Student: How does an antibody grip a surface where charged side chains, which favor water, lie among greasy ones? The target is 2-amino-4-hydroxy-6-hydroxymethyldihydropteridine pyrophosphokinase from an Omnitrophica bacterium.

Target sequence: MVICYIGLGSNLGEREGNIKQALYLLKESRKIEIEKISSIIETEPVLPPHAPAQGRFLNAVVRIKTDLSPEELLSLLKEIERRMGRQPAPRFSPRIIDLDILLYGDRKIRKKTLEIPHPQIEERSFIKRLLKEVEE

Starting antibody Fv: VH: EVKLVESGGGLVKPGGSLKLSCAASGFTFSNFVMSWVRQTADKRLEWVASIYVGGVTYYSGSVKGRFTISRDIARNILYLQMSSLRSEDTAMYYCARSNQDHSSLGHWGQGTLVTVSS VL: DVVVTQTPLSLPVSLGDQASISCRSSEVDEIFKFFSFREWYLQKPGQSPKLLIYKISNRAPGVPDRFSGSGSGTDFTLKISRVEAEDLGVYYCFDTIVIPFKFGGGTKLEIK

Predicted structure:
């Protein structure tokens, strides 16, 4: 089993409830084992210049173990997003839920569809803080 | 307007079975967590079961293995199939819908009475 | 399982009094400990329960601002700043942070 870190974010609807539901769906999949969650923090959305204002995000990071490959894990996360009713929308639109692979063991992956370590780790200081809460 | 109407309650002997229904209207049924909550004669409330978005079900320890929550999305009906009934299952059974937080029970039906007595 | 202890069981008041009802959950789950899903419900005679407070401190639509909720860790409290006759009934707290979800035992708010 590989240790992975998943980012959870929501800025649409009942944000805390969306994060909790995503955790239950991850647990229900029986393909991952949840070990630890970070605190849940509120942040401003990251928007392109002159974009319309959006609601603030709630964010958390969860540490998991899995036997899924990086691509299989991504597929599971996308399926959970879809089951929660996330609609196709332009980049930077408000979202019921984001589920991102932040880290997958020590792997480095740079594909069109998947980048690990996730680029947001270096772009957003709060992600590093949340990662430290669940790293050992 | 959200409306929840329970039915199917009645008198049943210990060891018997009963199926409760909750007819729902005024919302997209599959987008919400639906729950059964029961109230005993001493006015205590007990969460019984929930069915989550995506169809995952959860049960209280007192009913797990004996009760099955299910739903018919096309007909907007929530069910509770109860089997191996015991006297302590005697209660008013409420159907409840969560708010969009998937947790708080913002809407409740009127209840249907189940009496388990020999 | 979490046990939710609600106090007091009976709360006699005069109209205009402040009222306070407390709940304590027996433990905090390490995976779900940061969630705030604790709620308060009022059941008037002959009615179904109605949601008053969700996520510790948020009033449901139509709930007067004399109702307030607070809490942290294992403890959460409902306060009514000036009790009115329409506030009488049985109050229940509800802990939905982890399954199985648990109600408190109820508090009957009644006139002295």
């Amino acid at each position: 089993m590989v240790i992975c870190y998943i980012g959870l974010g929501s800025n649409l609807g009942e944000r805390e409830g969306n994060i909790k539901q995503a955790l239950y769906l991850l647990k229900e999949s029986r393909k991952i084992e949840i070990e630890k969650i970070s605190s849940i923090i509120e942040t401003e959305p990251v928007l392109p210049p002159h974009a319309p204002a959006q609601g603030r995000f709630l964010n958390a990071v969860v540490r998991i173990k899995t036997d899924l490959s990086p691509e299989e894990l991504l597929s599971l996360l996308k399926e959970i997003e879809r089951r929660m009713g996330r609609q196709p929308a332009p980049r930077f639109s408000p979202r019921i839920i984001d589920l991102d692979i932040l880290l997958y063991g020590d792997r480095k992956i740079r594909k069109k569809t998947l980048e690990i370590p996730h680029p947001q780790i270096e772009e957003r200081s709060f992600i590093k803080r949340l990662l430290k809460e669940v790293e050992e | 307007e959200v409306k929840l109407v329970e039915s199917g309650g009645g008198l049943v002997k210990p060891g018997g079975s009963l199926k409760l229904s909750c007819a729902a209207s005024g919302f997209t049924f599959s987008n919400f967590v639906m729950s059964w909550v029961r109230q005993t004669a001493d006015k205590r409330l007990e969460w019984v079961a929930s069915i989550y978005v995506g169809g995952v079900t959860y049960y209280s320890g007192s009913v797990k293995g004996r009760f099955t929550i299910s739903r018919d999305i096309a007909r907007n009906i929530l069910y509770l199939q109860m089997s191996s009934l015991r006297s302590e299952d005697t209660a008013m059974y409420y159907c409840a819908r969560s708010n969009q937080d998937h947790s708080s029970l913002g809407h409740w039906g009127q209840g249907t009475l189940v009496t388990v007595s020999s | 399982d979490v046990v939710v202890t609600q106090t007091p069981l009976s709360l006699p008041v005069s109209l205009g009094d402040q009222a306070s009802i407390s709940c304590r959950s027996s433990e905090v789950d390490e995976i779900f400990k940061f969630f705030s899903f604790r709620e308060w419900y009022l059941q008037k005679p002959g009615q179904s329960p109605k949601l008053l407070i969700y996520k510790i401190s948020n009033r449901a639509p139509g709930v007067p601002d004399r109702f307030s909720g607070s809490g942290s860790g294992t403890d959460f409290t409902l306060k009514i700043s000036r009790v009115e006759a329409e506030d009488l009934g049985v109050y229940y707290c509800f802990d939905t942070i982890v399954i199985p979800f648990k109600f408190g035992g109820g508090t009957k708010l009644e006139i002295k």

Tutor: We can compare each trial with the parent, the best design so far. All structures and outcomes here are computed rather than measured. H: and L: mark the binder's heavy and light chains, unprefixed residues are the target's, and numbering is sequential along each chain.

Student: H:Q100, in CDR-H3, grazes E14. Would H:Q100->N hurt binding?

Tutor: No, it's predicted to have no real effect. The shorter amide still grazes E14, and the parent stays.

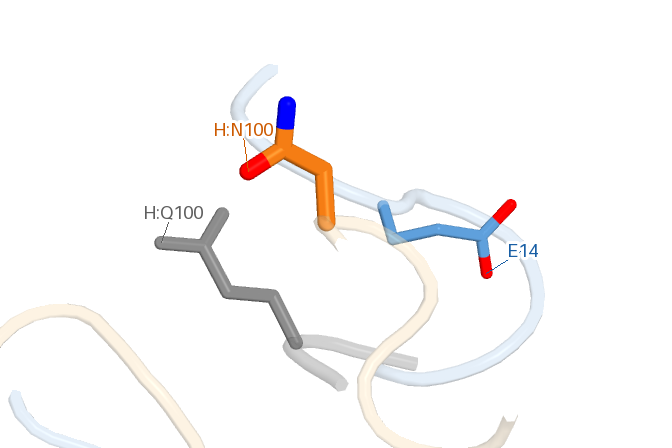
H:Q100->N near E14, with the old side chain gray, the new one orange and target residues blue. Dashes in these pictures mark polar contacts in a single prediction; the discussion ignores those that don't recur across predictions.

Student: H:Y58, in CDR-H2, brushes Y24 and E28. Following H:Y58->T, how does the binder compare with the parent?

Tutor: It's expected to bind comparably, so the parent stands. Threonine packs against Y24 while L:F32 loses that contact, perhaps an even trade.

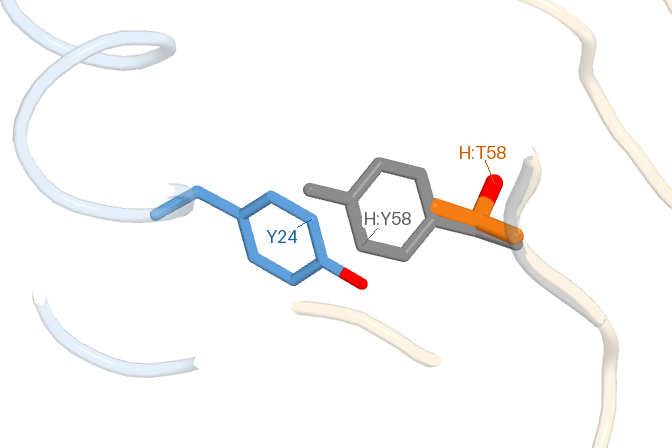
H:Y58->T near Y24, with the old binder laid onto the new pose.

Student: L:F32, in CDR-L1, rests against L23 and Y24. How does binding shift, if at all, with L:F32->V?

Tutor: The prediction shifts sharply downward. Valine makes no lasting target contact, and gains elsewhere, including an L:D29 salt bridge to K27, don't compensate. It is probably too short to reach this helix, so the ring stays.

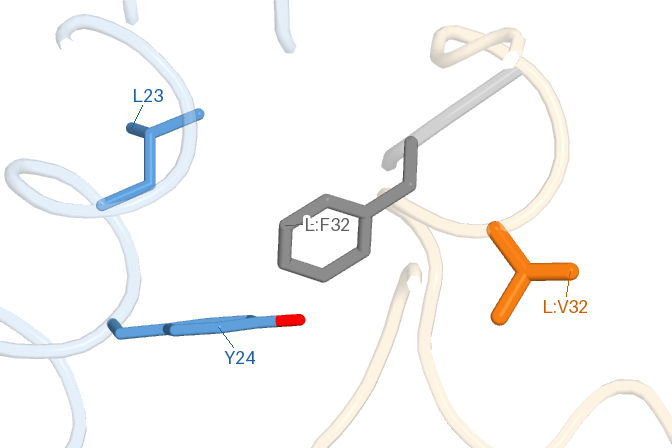
L:F32->V beside L23 and Y24.

Student: H:G54 grazes R83, H:D101 lies against E14, and the L:I97 backbone, in CDR-L3, hydrogen-bonds to K20. What do H:G54->N, H:D101->M and L:I97->P do to affinity?

Tutor: They lower predicted affinity greatly and are dropped. No reliable pose emerges, so contacts can't explain it. Proline might distort the loop holding K20, but it isn't tested alone.

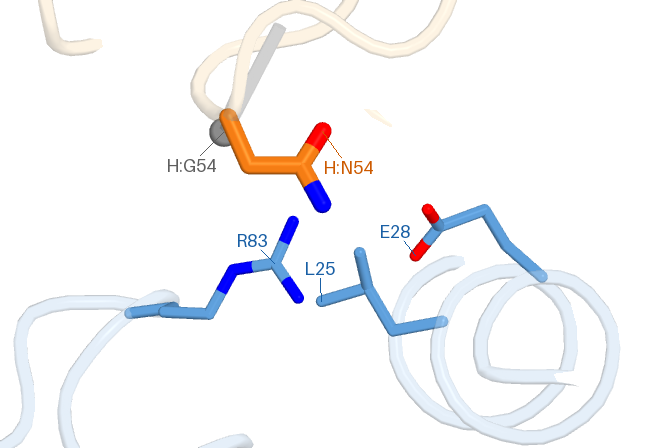
H:G54->N near L25, E28 and R83, with the variant laid onto the parent's pose.

Student: H:V53 brushes Q21, while L:K55, in CDR-L2, forms a salt bridge with E14 and touches E16. Do H:V53->T and L:K55->F, with L:I97->T at the K20 contact, make a better or worse binder?

Tutor: A much worse one, as modelled, so the parent stays. H:T53 hydrogen-bonds to the M84 backbone and the L:T97 backbone to Y24, but L:F55 only skims the glutamates, and L:F34 leaves S38, S39 and I40. Removing a positive charge beside two acids plausibly contributes.

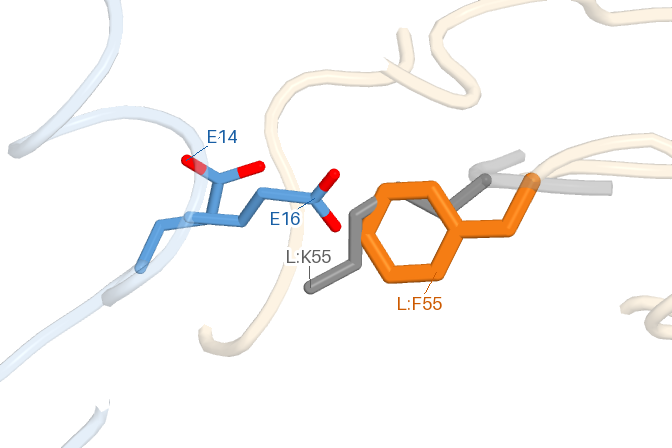
L:K55->F beside E14 and E16.

Student: H:S103, in CDR-H3, has no stable contact. Would H:S103->H be a stronger or weaker candidate?

Tutor: Neither; it's predicted to be equivalent and isn't kept. Histidine touches and hydrogen-bonds to K20, which may only repay the cost of displacing water.

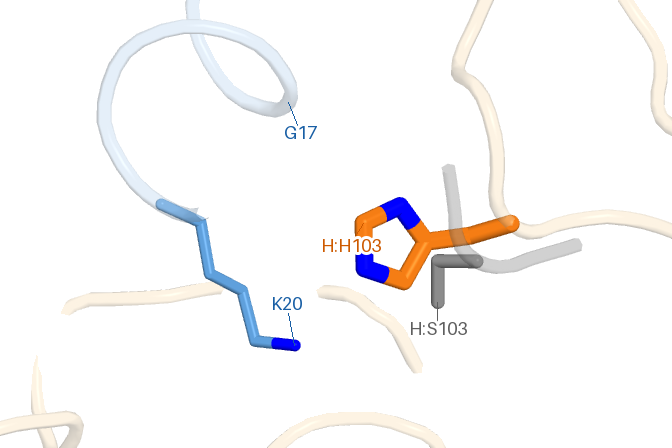
H:S103->H near G17 and K20.

Student: L:F35 nestles among E16, I19, K20, L23 and I40, L:K55 pairs with E14, and L:I99 meets Y24. Would L:F35->R, L:K55->H and L:I99->G hurt?

Tutor: Yes, they're predicted to hurt badly, and none is kept. There is no trustworthy pose to inspect. Putting charged arginine into a partly greasy hollow is one suspect, and weakening the salt bridge is another.

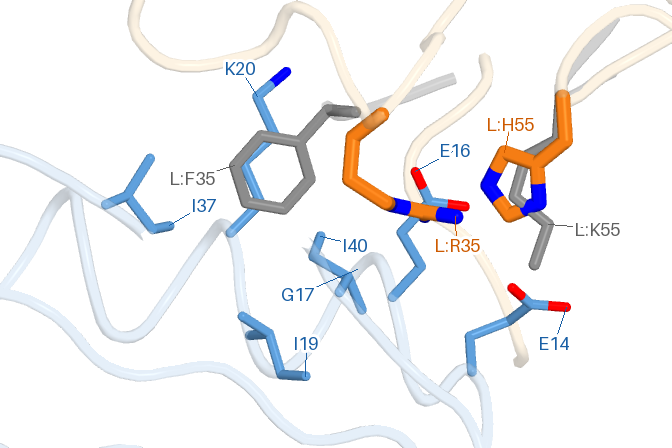
L:F35->R and L:K55->H near E14, E16, I19, K20 and I40, with the variant laid onto the parent's pose.

Student: L:F34 covers I37 through I40, L:F35 fills that hollow, and L:F101 grazes K20. Following L:F34->M, L:F35->M and L:F101->I, how does the binder compare?

Tutor: It's expected to bind worse than the parent, which stays. L:M34 retains only S39, L:M35 retains K20 and L23, and L:I101 has no steady partner. L:S36 also loses its hydrogen bonds to E16. Flexible methionines may fill this surface less well than flat rings.

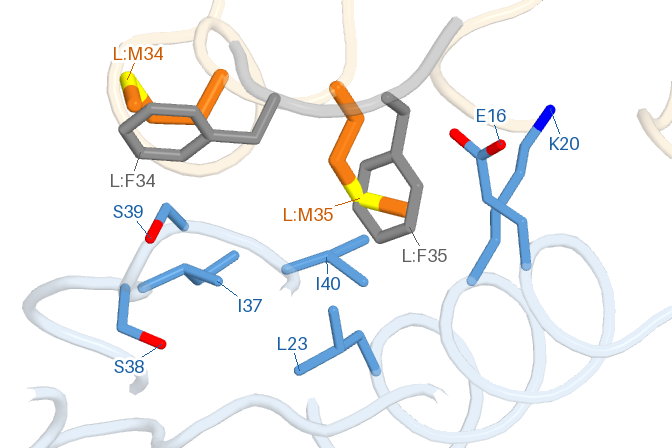
L:F34->M and L:F35->M near K20, L23, S39 and I40.

Student: H:D101 touches E14, L:F37 lies over E16, G17 and K20, and L:I99 meets Y24. How does binding shift with H:D101->E, L:F37->P and L:I99->A?

Tutor: Predicted binding hardly shifts, so the parent remains. Proline and alanine make only glancing contact, but H:E101 forms a salt bridge with R15, as does L:D29 with K27. Gains may offset losses.

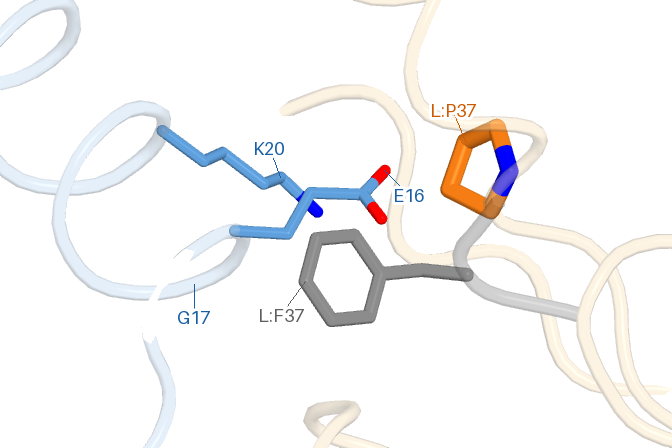
L:F37->P beside E16, G17 and K20.

Student: H:G54 grazes R83, H:V56 brushes L25, E28 and R83, and L:F34 covers I37 through I40. What do H:G54->N, H:V56->T and L:F34->A do to affinity?

Tutor: They lower computed affinity and are discarded. H:N54 hydrogen-bonds to the R83 backbone and H:T56 stays peripheral, while L:A34 reaches only I40 and L:F32 loses L23. Reduced light-chain packing is a likely cause, though it isn't isolated.

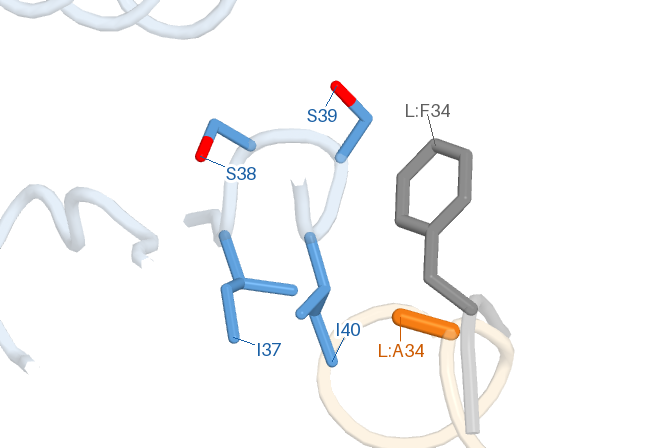
L:F34->A beside I37, S38, S39 and I40.

Student: L:F101, in CDR-L3, only skims K20. Does L:F101->Q make a better or worse binder?

Tutor: Neither; it's modelled as comparable and isn't adopted. Glutamine finds no steady contact. This ring seems dispensable, which points to the methionines in the earlier trial that included L:F101->I.

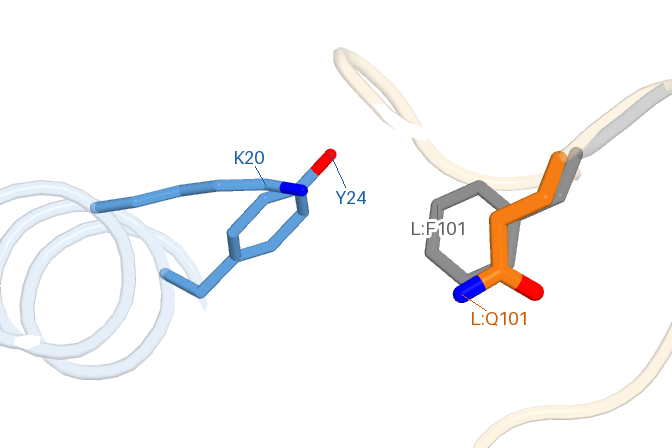
L:F101->Q near K20 and Y24.

Student: H:S103 lacks a stable partner, L:F35 sits in its hollow, and the L:I97 backbone holds K20. Would H:S103->R, L:F35->Y and L:I97->P give a stronger or weaker candidate?

Tutor: Far weaker, by prediction, with no dependable pose, so the parent stays. Both trials containing L:I97->P end this way, though burying a tyrosine hydroxyl or adding arginine near K20 could also be costly.

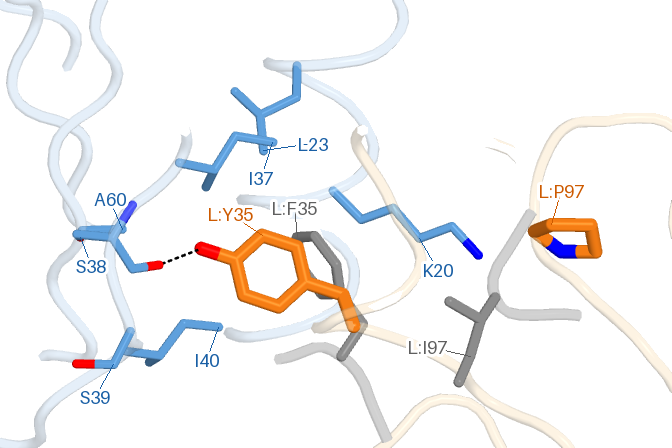
L:F35->Y and L:I97->P near K20, L23, I37 and I40.

Student: L:Y54, in the framework, makes no lasting target contact. Would L:Y54->F hurt?

Tutor: No, no real effect is expected, and the parent is unchanged. Phenylalanine doesn't engage the target either, so the hydroxyl probably matters little.

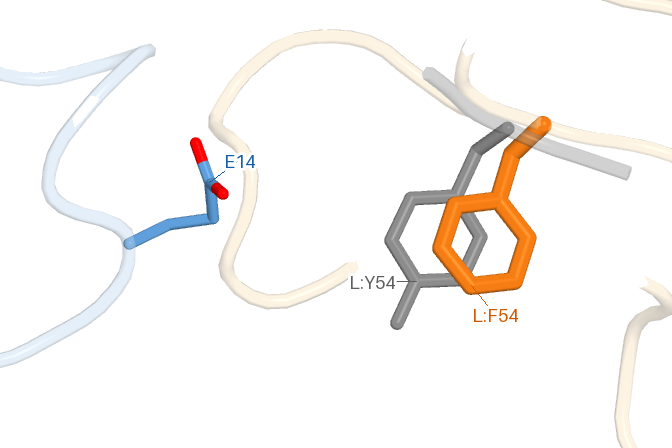
L:Y54->F shown with E14.

Student: H:H102, in CDR-H3, lightly touches G17 and N18. Following H:H102->Y, how does the binder compare?

Tutor: It's predicted to bind better and becomes the parent. Tyrosine packs against both residues and hydrogen-bonds to N18, while H:V56 settles against R83. Since G17 has no side chain, it likely leaves room for a larger ring to approach the helix.

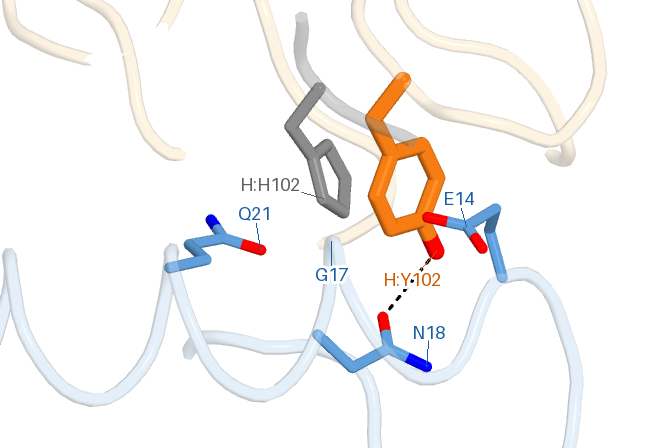
H:H102->Y near E14, G17, N18 and Q21.

Student: In this parent, H:S98 has no steady contact, L:I31 touches I34, and L:I99 meets Y24 through packing and a backbone hydrogen bond. How does binding shift with H:S98->N, L:I31->V and L:I99->P?

Tutor: It shifts upward in the prediction, and all three carry forward. H:N98 touches and hydrogen-bonds to E14, while L:V31 and L:P99 preserve the packing on I34 and Y24. H:V53 gains I96, though some contacts lapse, including H:D101 with E14. The asparagine's bond may help, but no substitution can take sole credit.

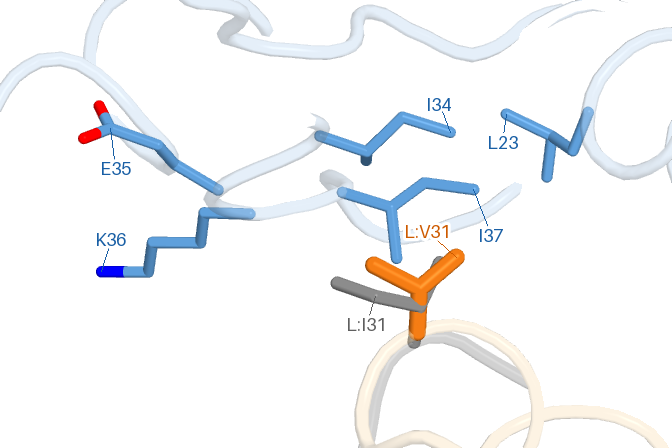
L:I31->V near L23, I34 and I37.

Student: Now H:Y58 rests on Y24, H:S103 hydrogen-bonds to E14, and L:F35 contacts E16, K20, L23 and I40. What do H:Y58->I, H:S103->A and L:F35->S do to affinity?

Tutor: They lower predicted affinity steeply, so the parent stands. All three new side chains merely brush the target, and L:I97 loses its bond to K20. L:F34 picks up K20 and L23, apparently without making up for the missing ring, though the other substitutions may share the blame.

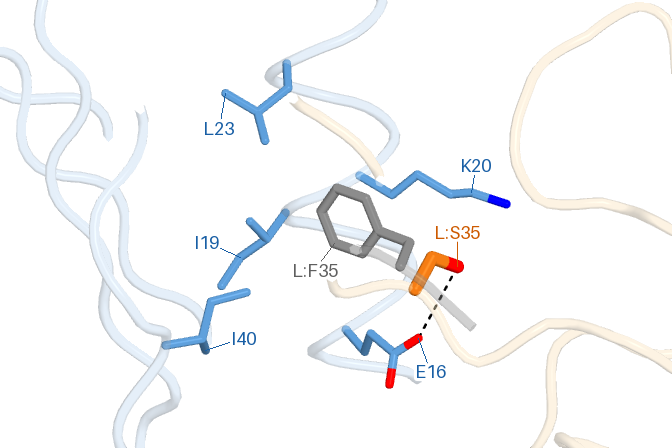
L:F35->S near E16, I19, K20, L23 and I40.

Student: Which design comes out best overall?

Tutor: The one carrying H:S98->N, H:H102->Y, L:I31->V and L:I99->P. It's predicted to bind far better than the start, with a confidently modelled interface.

Final sequence: VH: EVKLVESGGGLVKPGGSLKLSCAASGFTFSNFVMSWVRQTADKRLEWVASIYVGGVTYYSGSVKGRFTISRDIARNILYLQMSSLRSEDTAMYYCARNNQDYSSLGHWGQGTLVTVSS VL: DVVVTQTPLSLPVSLGDQASISCRSSEVDEVFKFFSFREWYLQKPGQSPKLLIYKISNRAPGVPDRFSGSGSGTDFTLKISRVEAEDLGVYYCFDTIVPPFKFGGGTKLEIK

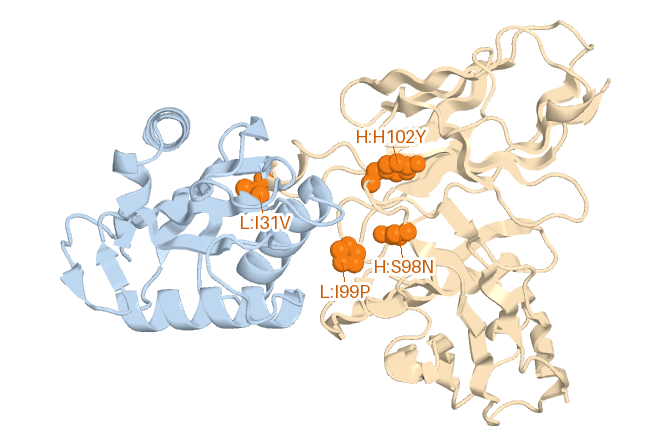
The whole final complex, with the target pale blue, the binder pale orange and side chains that differ from the start as orange spheres.

Student: What does this target want from a binder?

Tutor: The predictions favor aromatic rings in CDR-L1 over the patch around L23, Y24 and I40. The evidence is cleanest for L:F32. Every trial replacing L:F34 or L:F35 also fares worse, though always with other substitutions present. Compact nonpolar residues suffice at L:31 and L:99.

Around that patch, they favor polar partners for the target's charges: H:N98 and H:S103 for E14, L:K55 for E16 in the final model, L:D29 for K27, and the L:T96 and L:I97 backbones for K20. Tyrosine at H:102 is the one improvement isolated, although its contacts aren't among those seen in the final model.

They disfavor shrinking the rings at L:32, L:34 and L:35 and, less certainly, putting proline at L:97 or removing the charge at L:55.